# Nanobody variants against a fungal enoyl-CoA hydratase 2

The target is enoyl-CoA hydratase 2 from Basidiomycota, possibly a single domain of the protein. Its site combines a partly hydrophobic helical surface with a neighbouring strand, flanked by lysines.

Target sequence: MSDFKSTAIFKQIQEGLAGFPENERKNLQKKTNAVFEFHVKNAGGKELVQTIDLKKDATVYEGPAKGKADCIINLGDDTFADLADGKLNGQKAFMSGKLKVKGNIMLATKLDAVLKAQKSKA

The binder is a 124-residue nanobody (VHH).

Starting sequence: QVQLVESGGGMVQPGGSLRLSCAASGFTVGSSDMSWVRRAPGKGPEWVSTIEADEGSTSYADSVKGRFTISRDNAKNTLYLQMNSLKPEDTALYYCTARVLEVEDDEHSAKKYWGQGTQVTVSS

Predicted complex (target, then binder):
Amino acid sequence: MSDFKSTAIFKQIQEGLAGFPENERKNLQKKTNAVFEFHVKNAGGKELVQTIDLKKDATVYEGPAKGKADCIINLGDDTFADLADGKLNGQKAFMSGKLKVKGNIMLATKLDAVLKAQKSKA
Amino acid sequence: QVQLVESGGGMVQPGGSLRLSCAASGFTVGSSDMSWVRRAPGKGPEWVSTIEADEGSTSYADSVKGRFTISRDNAKNTLYLQMNSLKPEDTALYYCTARVLEVEDDEHSAKKYWGQGTQVTVSS
């Protein structure tokens, strides 16, 4: 079976969003107001698809966006991990060729906030 | 159509200097991250230097710091590598590369382009 660093990170983001105080969760939704669909590829060539919905709900779920995604982001598993760790920001990742983006490309600049959502005020 | 054409290579004695040029077409040099990469005989590619888009921050491999200077001329749409104090280990085929922003089928990406390379040979 494929192995992804991203699987654990998506779970951590989901848990972080659930653990946010309601006002902070709603602030993130308001400032982002977007559905992000991620297509993550590992070294073995397998693909993981996960969606972070920060428009209707603050949720993470497996598979493509159930409605319209505001952006679809294709990237490697290591790149996803680096973004989540803060070792790489979204704009730099795009400019260095590590991201491919369909839809609203300006949302790539918001990836840092989205992927660090697991770091709530716990 | 994106094209990168290197020139300025040649034979030089140790301690000598060369300036490489990379004429770009199909994009604006100042809007892209651009690099020099070299390939010595029997070895894989080695990153040499990068100049970043826009503000033009530069970086260098440790092996060339203080001896090589990357620069660009936006009016001529050309990237340069000034190579001073050349050593036999600098002998390589030198490639110009660029990351160019593209849209294909509504997908935005920064695609990498390579030139054909220019040969630098440092020997007595």

Numbering runs sequentially along each chain and follows no antibody scheme. All structures and binding changes here are computed, and none has been checked by experiment.

At the start, the binder's CDR3 loop covers target F94, M95 and S96 on the helix and reaches the target strand from K100 to K102. In CDR2, binder E52 forms a salt bridge with target K92. Each step makes substitutions in the reference, the best binder so far.

## CDR3 across the helix and strand

Step 1 combines R99Q, H108Y and A110V. R99 hydrogen-bonds to the backbone of target S96, and A110 rests on target M95. H108 lies against target F94 and I105 and shares a backbone hydrogen bond with target V101. Predicted binding is about the same, so the reference stays. Q99 bonds to the backbone of target M95, Y108 keeps the histidine's contacts, and V110 adds target F94, while binder L101 loses target M95. Gains and losses may cancel.

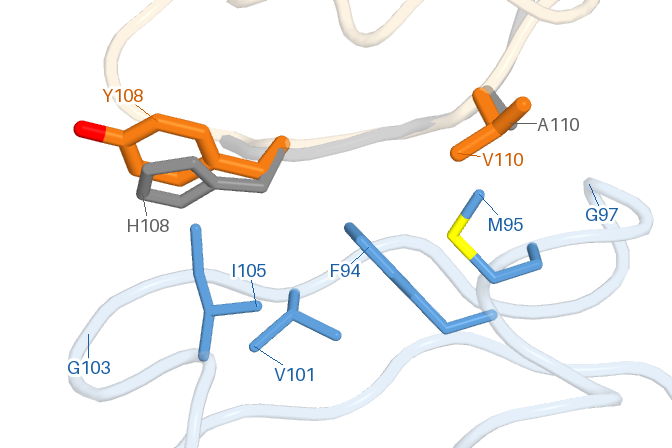
H108Y and A110V near target F94, M95 and I105, with old side chains in gray, new ones in orange and target residues in blue. Here and below, any dashes link polar atoms that lie close in one sampled model; the text follows the consensus of the predictions, so the two can differ.

Step 2 makes D105Y, H108I and A110N. D105 only grazes target K102, whereas H108 and A110 cover the hydrophobic patch of target F94, M95 and I105. The variant is a far poorer predicted binder and cannot be placed reliably. Losing the ring at 108 or putting an amide beside methionine could be responsible.

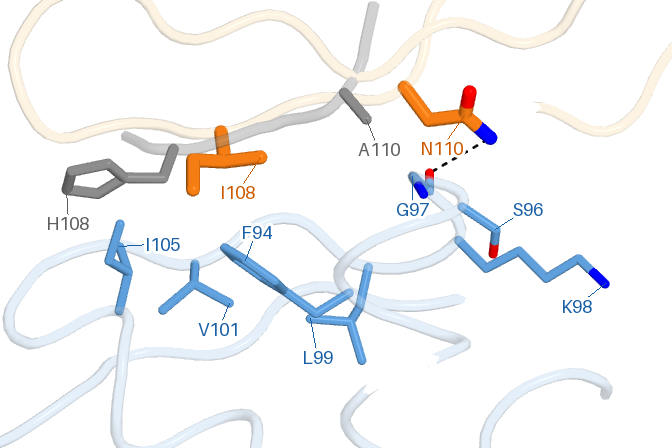
H108I and A110N with target F94, V101 and I105.

In step 3, R99T and E107N replace the arginine bonded to target S96 and a glutamate that hydrogen-bonds to target N74 and lies along target K100 and K102. The modelled interaction gets much weaker. No dependable pose emerges, though threonine may be too short to reach the helix backbone.

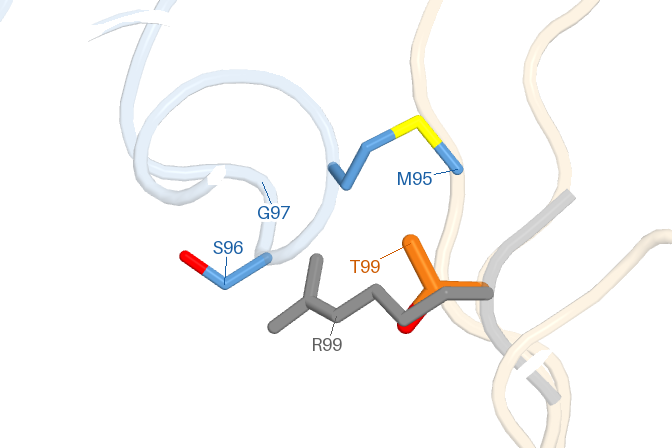
R99T, laid onto the reference pose, near target M95, S96 and G97.

Step 4 pairs R99E with H108Y, changing the residues on target S96 and F94, respectively. This design is predicted to bind far worse, and its placement is uncertain. Since Y108 is tolerated in step 1, suspicion falls on the glutamate, which reverses the charge and cannot donate a hydrogen bond to a backbone carbonyl.

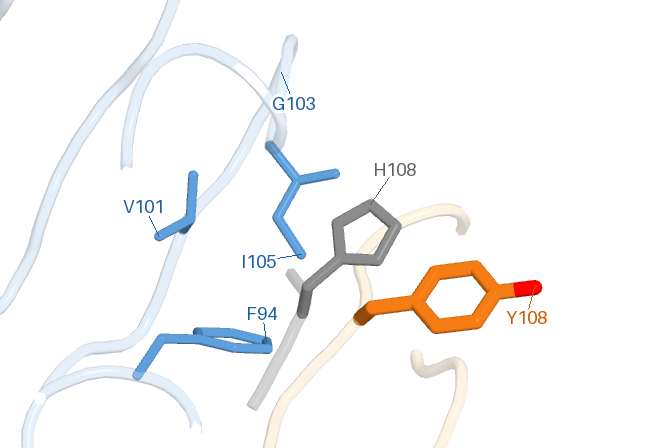
H108Y, superimposed on the reference pose, beside target F94, V101 and I105.

Step 5 introduces R99Y and L101F where arginine meets target S96 and leucine meets target F94 and M95. The result is a poorer predicted binder, without a well-defined complex. Two aromatic rings may be hard to fit against the helix.

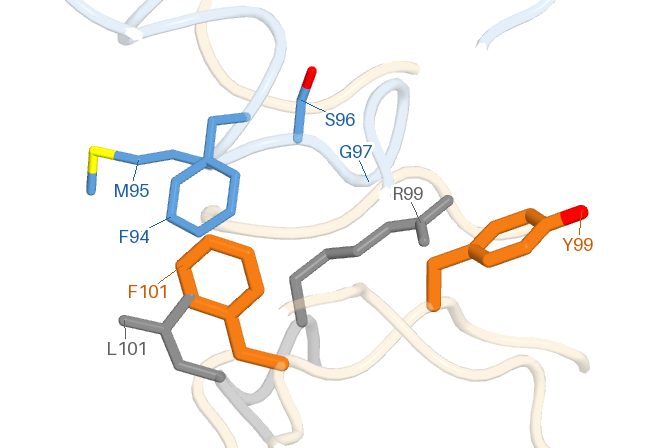
L101F and R99Y with target F94, M95, S96 and G97.

Step 6 tries T58I, D106G and H108Y. T58 in CDR2 has no lasting contact, D106 skims target V101 to G103, and H108 sits on target F94 and I105. The variant is far inferior by the score. It has no trustworthy pose, and the original contacts do not explain the drop.

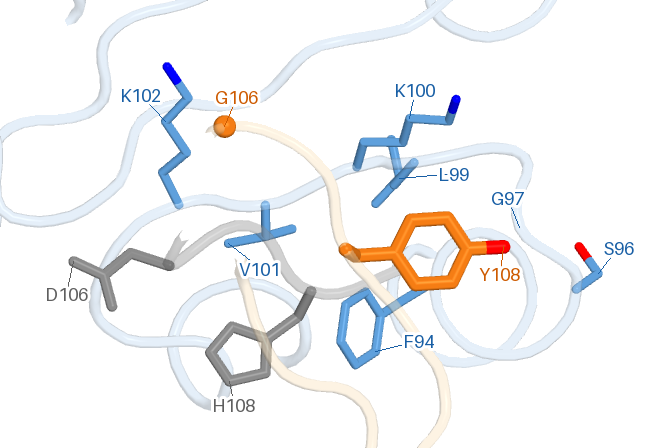
H108Y and D106G near target F94, K100, V101 and K102.

Step 7 joins E107I to H108Y, replacing the glutamate bonded to target N74 and the histidine on target F94 and I105. Predicted binding is essentially unchanged, and the starting design remains the reference. I107 retains only target K102, Y108 adds packing against target V101, and binder L101 loses target M95. The glutamate's charge and hydrogen bond appear dispensable.

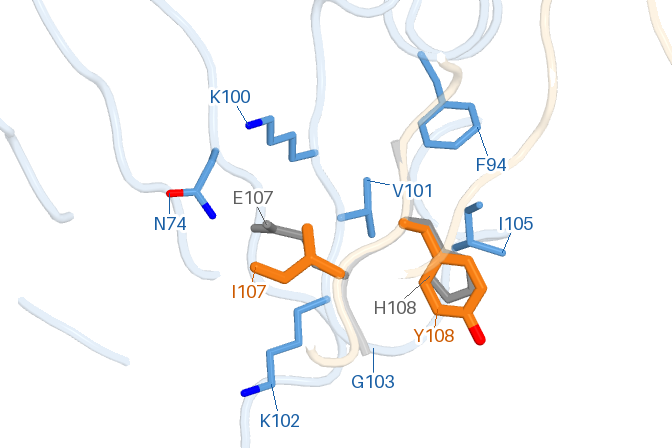
H108Y and E107I among target N74, F94, V101, K102 and I105.

## CDR1, CDR2 and the helix

Step 8 makes D33H in CDR1 and S57E in CDR2. D33 only brushes target M95, and S57 has no steady partner. The variant is predicted to bind much more tightly and becomes the reference, carrying both substitutions forward. H33 settles against target S96, and E57 forms a salt bridge with target K92. Binder R99 gains target G97, while binder E107 loses its bond to target N74. Both the ring packing and the new charge pair plausibly help, but their shares are not separated.

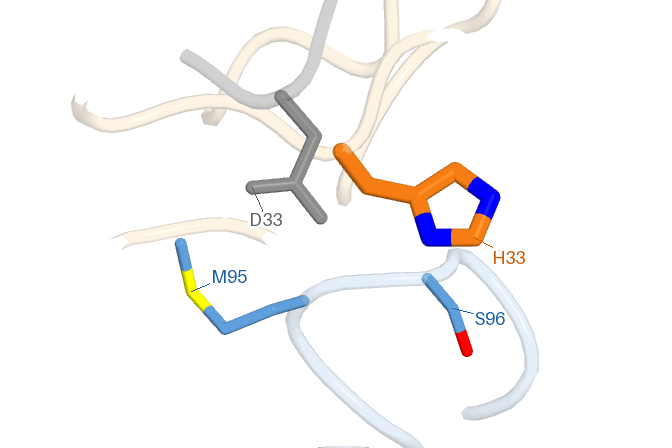
D33H beside target M95 and S96.

Step 9 tests S31D, at the fringe of target M95, together with H108Y, on target F94 and I105. The modelled interaction gets weaker. D31 remains peripheral and Y108 preserves the histidine's contacts, but binder L101 loses target M95. That loss also occurs in steps 1 and 7 without a net penalty, so the added negative charge may matter.

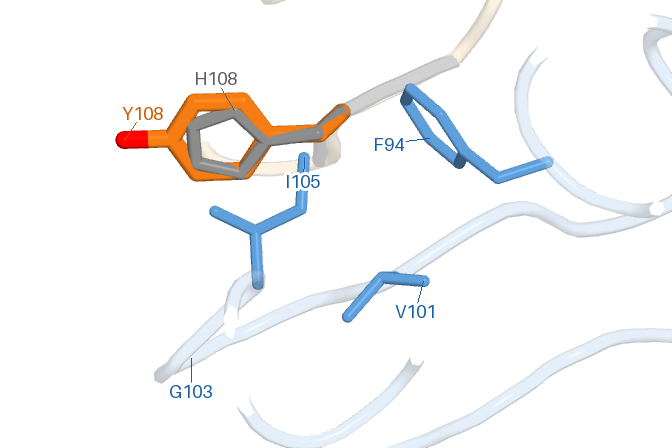
H108Y against target F94, V101, G103 and I105.

## Loops around the hydrophobic patch

Step 10 brings together L101P, D106G and E107I. L101 lies on target F94 and M95, D106 skims the strand, and E107 rests along target K100 and K102. This is a better predicted binder, and all three substitutions pass into the new reference. P101 keeps the leucine's partners, while G106 and I107 touch the strand only lightly. Binder H108 gains packing against target V101, and binder S109 eases off target K100. Proline's rigidity and glycine's freedom may improve the loop's shape.

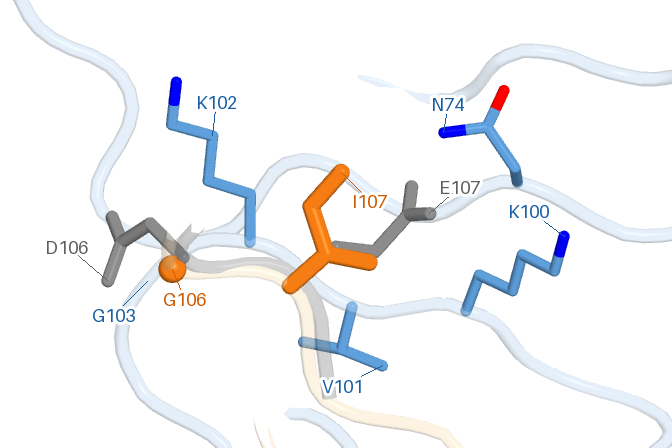
E107I and D106G along target K100, V101, K102 and G103.

Step 11 applies P101L and A110I. P101 contacts target F94 and M95, and A110 contacts the same methionine. The design is predicted to bind far more weakly. I110 reaches both target residues, but L101 keeps only the phenylalanine. Binder H33 and R99 lose target S96, and the E57 salt bridge breaks, although binder I107 and S109 gain target K100. The added bulk may tip the nanobody away from the helix.

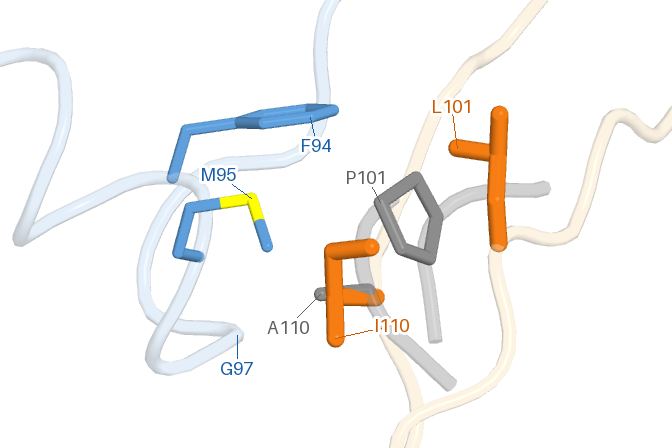
A110I and P101L near target F94, M95 and G97.

Step 12 makes H33I, R99W and H108I. In the reference, H33 covers target M95 and S96, R99 covers target S96 and G97, and H108 covers target F94, V101 and I105. Predicted binding is far worse, with no reliable pose. Three central side chains change shape together, so none can be singled out.

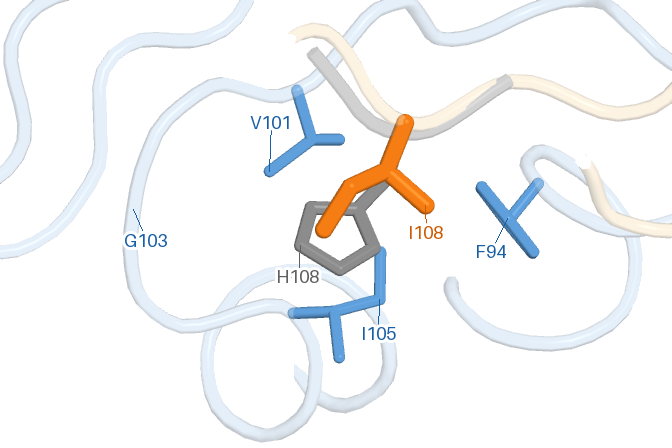
H108I with target F94, V101, G103 and I105.

In step 13, S31R and S32A replace two serines that scarcely reach target M95. The variant is about level by the score and is not kept. Both new residues stay marginal, which probably explains the tolerance. Binder E52 gains a salt bridge with target K92, with no evident net benefit.

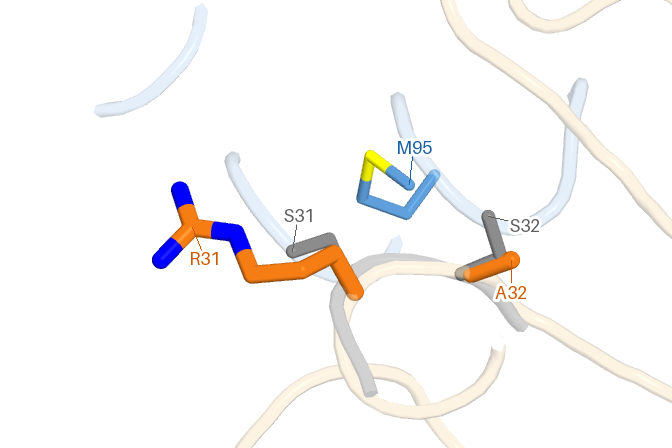
S31R and S32A near target M95.

## The helix end and the strand lysines

Step 14 combines H33A and S109D. H33 lies on target M95 and S96, while S109 has only glancing contact with target F94, L99 and K100. The modelled interaction becomes much weaker. This happens even though D109 forms a salt bridge with target K100 and binder H108 gains a hydrogen bond to the backbone of target G103. A33 hardly reaches the helix, so the missing ring is a likely cause, though the aspartate may carry its own cost.

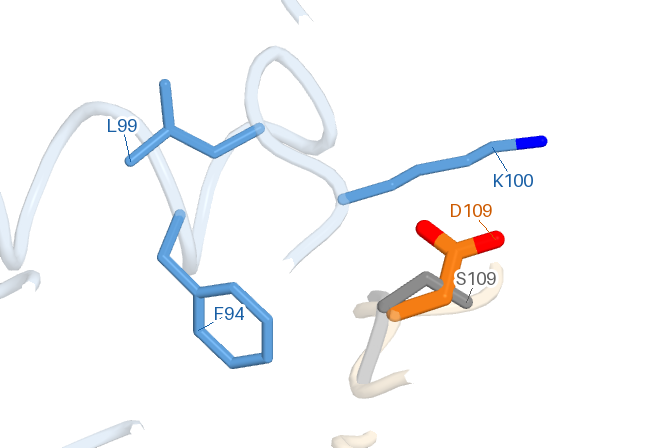
S109D beside target F94, L99 and K100.

Step 15 introduces R99L and G106E. R99 rests on target S96 and G97, and G106 skirts target V101 to G103. A far poorer predicted binder results. L99 only grazes target M95 and S96, and E106 forms no salt bridge with nearby target K102. Leucine probably lacks the reach and polarity for the helix end, and losing glycine may also strain the loop.

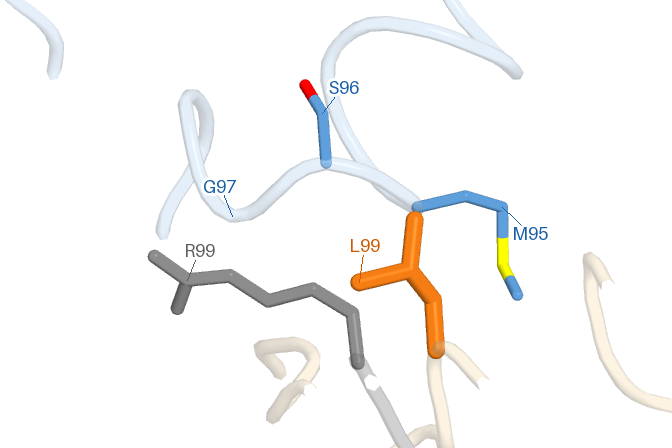
R99L near target M95, S96 and G97.

Step 16 makes S31W, E52Q and R99D. S31 borders target M95, E52 leans on target K92, and R99 spans target S96 and G97. The variant is predicted to bind much worse. All three new residues make only faint contact. The short, acidic D99 and the loss of a negative charge beside the lysine are both plausible causes.

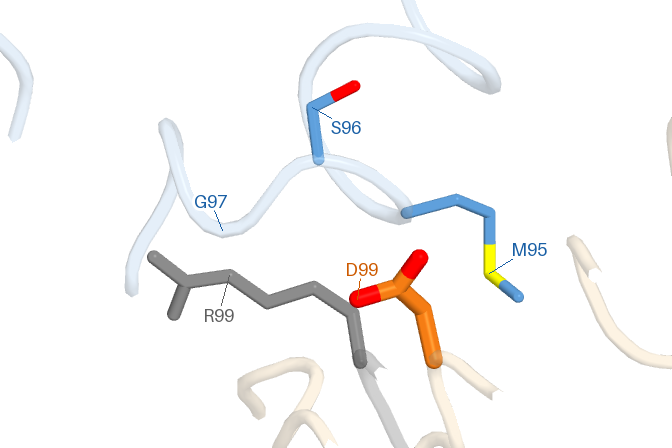
R99D with target M95, S96 and G97.

Step 17 pairs P101F with I107Q. The proline sits on target F94 and M95, and the isoleucine lightly touches target K100 to K102. By the score, this design is far inferior. F101 keeps the same partners and Q107 gains packing on target K100, so the contacts offer no explanation. A change in loop shape without proline is one possibility.

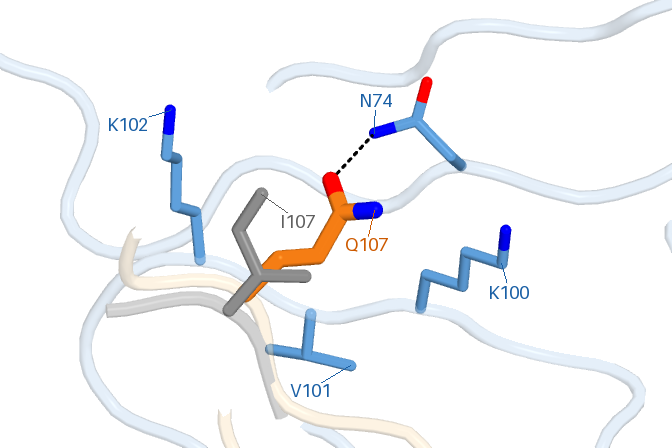
I107Q among target N74, K100, V101 and K102.

Step 18 tries S31R and A110M, where serine brushes target M95 and alanine rests against it. The design is predicted to bind more weakly. M110 contacts target F94 and M95, but binder P101 loses both, and binder H108 loses its packing on target V101. Binder R99 gains a bond to the backbone of target S96, and binder I107 gains target K100. Because R31 is tolerated in step 13, the likelier cause is M110 crowding its neighbours.

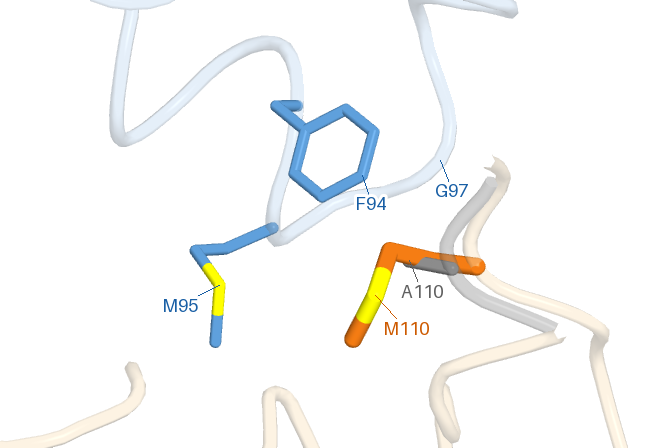
A110M beside target F94, M95 and G97.

## The whole interface

The best design overall comes from step 10 and carries D33H, S57E, L101P, D106G and E107I. It is a far better predicted binder than the start, and its interface is modelled with confidence.

Final sequence: QVQLVESGGGMVQPGGSLRLSCAASGFTVGSSHMSWVRRAPGKGPEWVSTIEADEGETSYADSVKGRFTISRDNAKNTLYLQMNSLKPEDTALYYCTARVPEVEDGIHSAKKYWGQGTQVTVSS

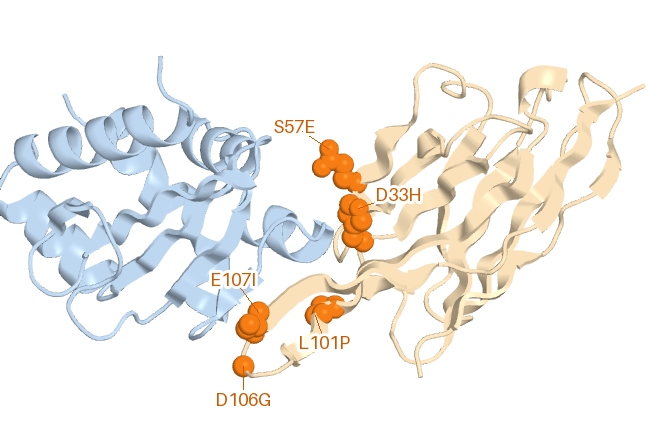
The final complex, with the target in pale blue, the binder in pale orange and side chains that differ from the start as orange spheres.

The predictions favor compact coverage of target F94 and M95 by binder P101 and A110. Valine at binder 110 is tolerated in one combination, whereas variants with isoleucine or methionine there lose neighbouring contacts. Binder position 108 appears to suit a ring against target F94 and I105, with its backbone bonded to target V101. Histidine serves, and tyrosine shows no advantage.

Along the helix, the models favor binder H33 on target M95 and S96, and a long hydrogen-bond donor at binder 99, where arginine is retained and glutamine is tolerated once. They also favor an acidic CDR2, with E52 and E57 at target K92 and D54 hydrogen-bonded to target Q91. Acidic residues at binder 106 and 107 seem unnecessary despite the nearby target lysines.

The predictions argue against acidic, short or hydrophobic replacements at binder 99, removing the rings at 33 or 108, and adding bulk at 101 or 110. Every step changes several residues, so these preferences for single positions remain inferences.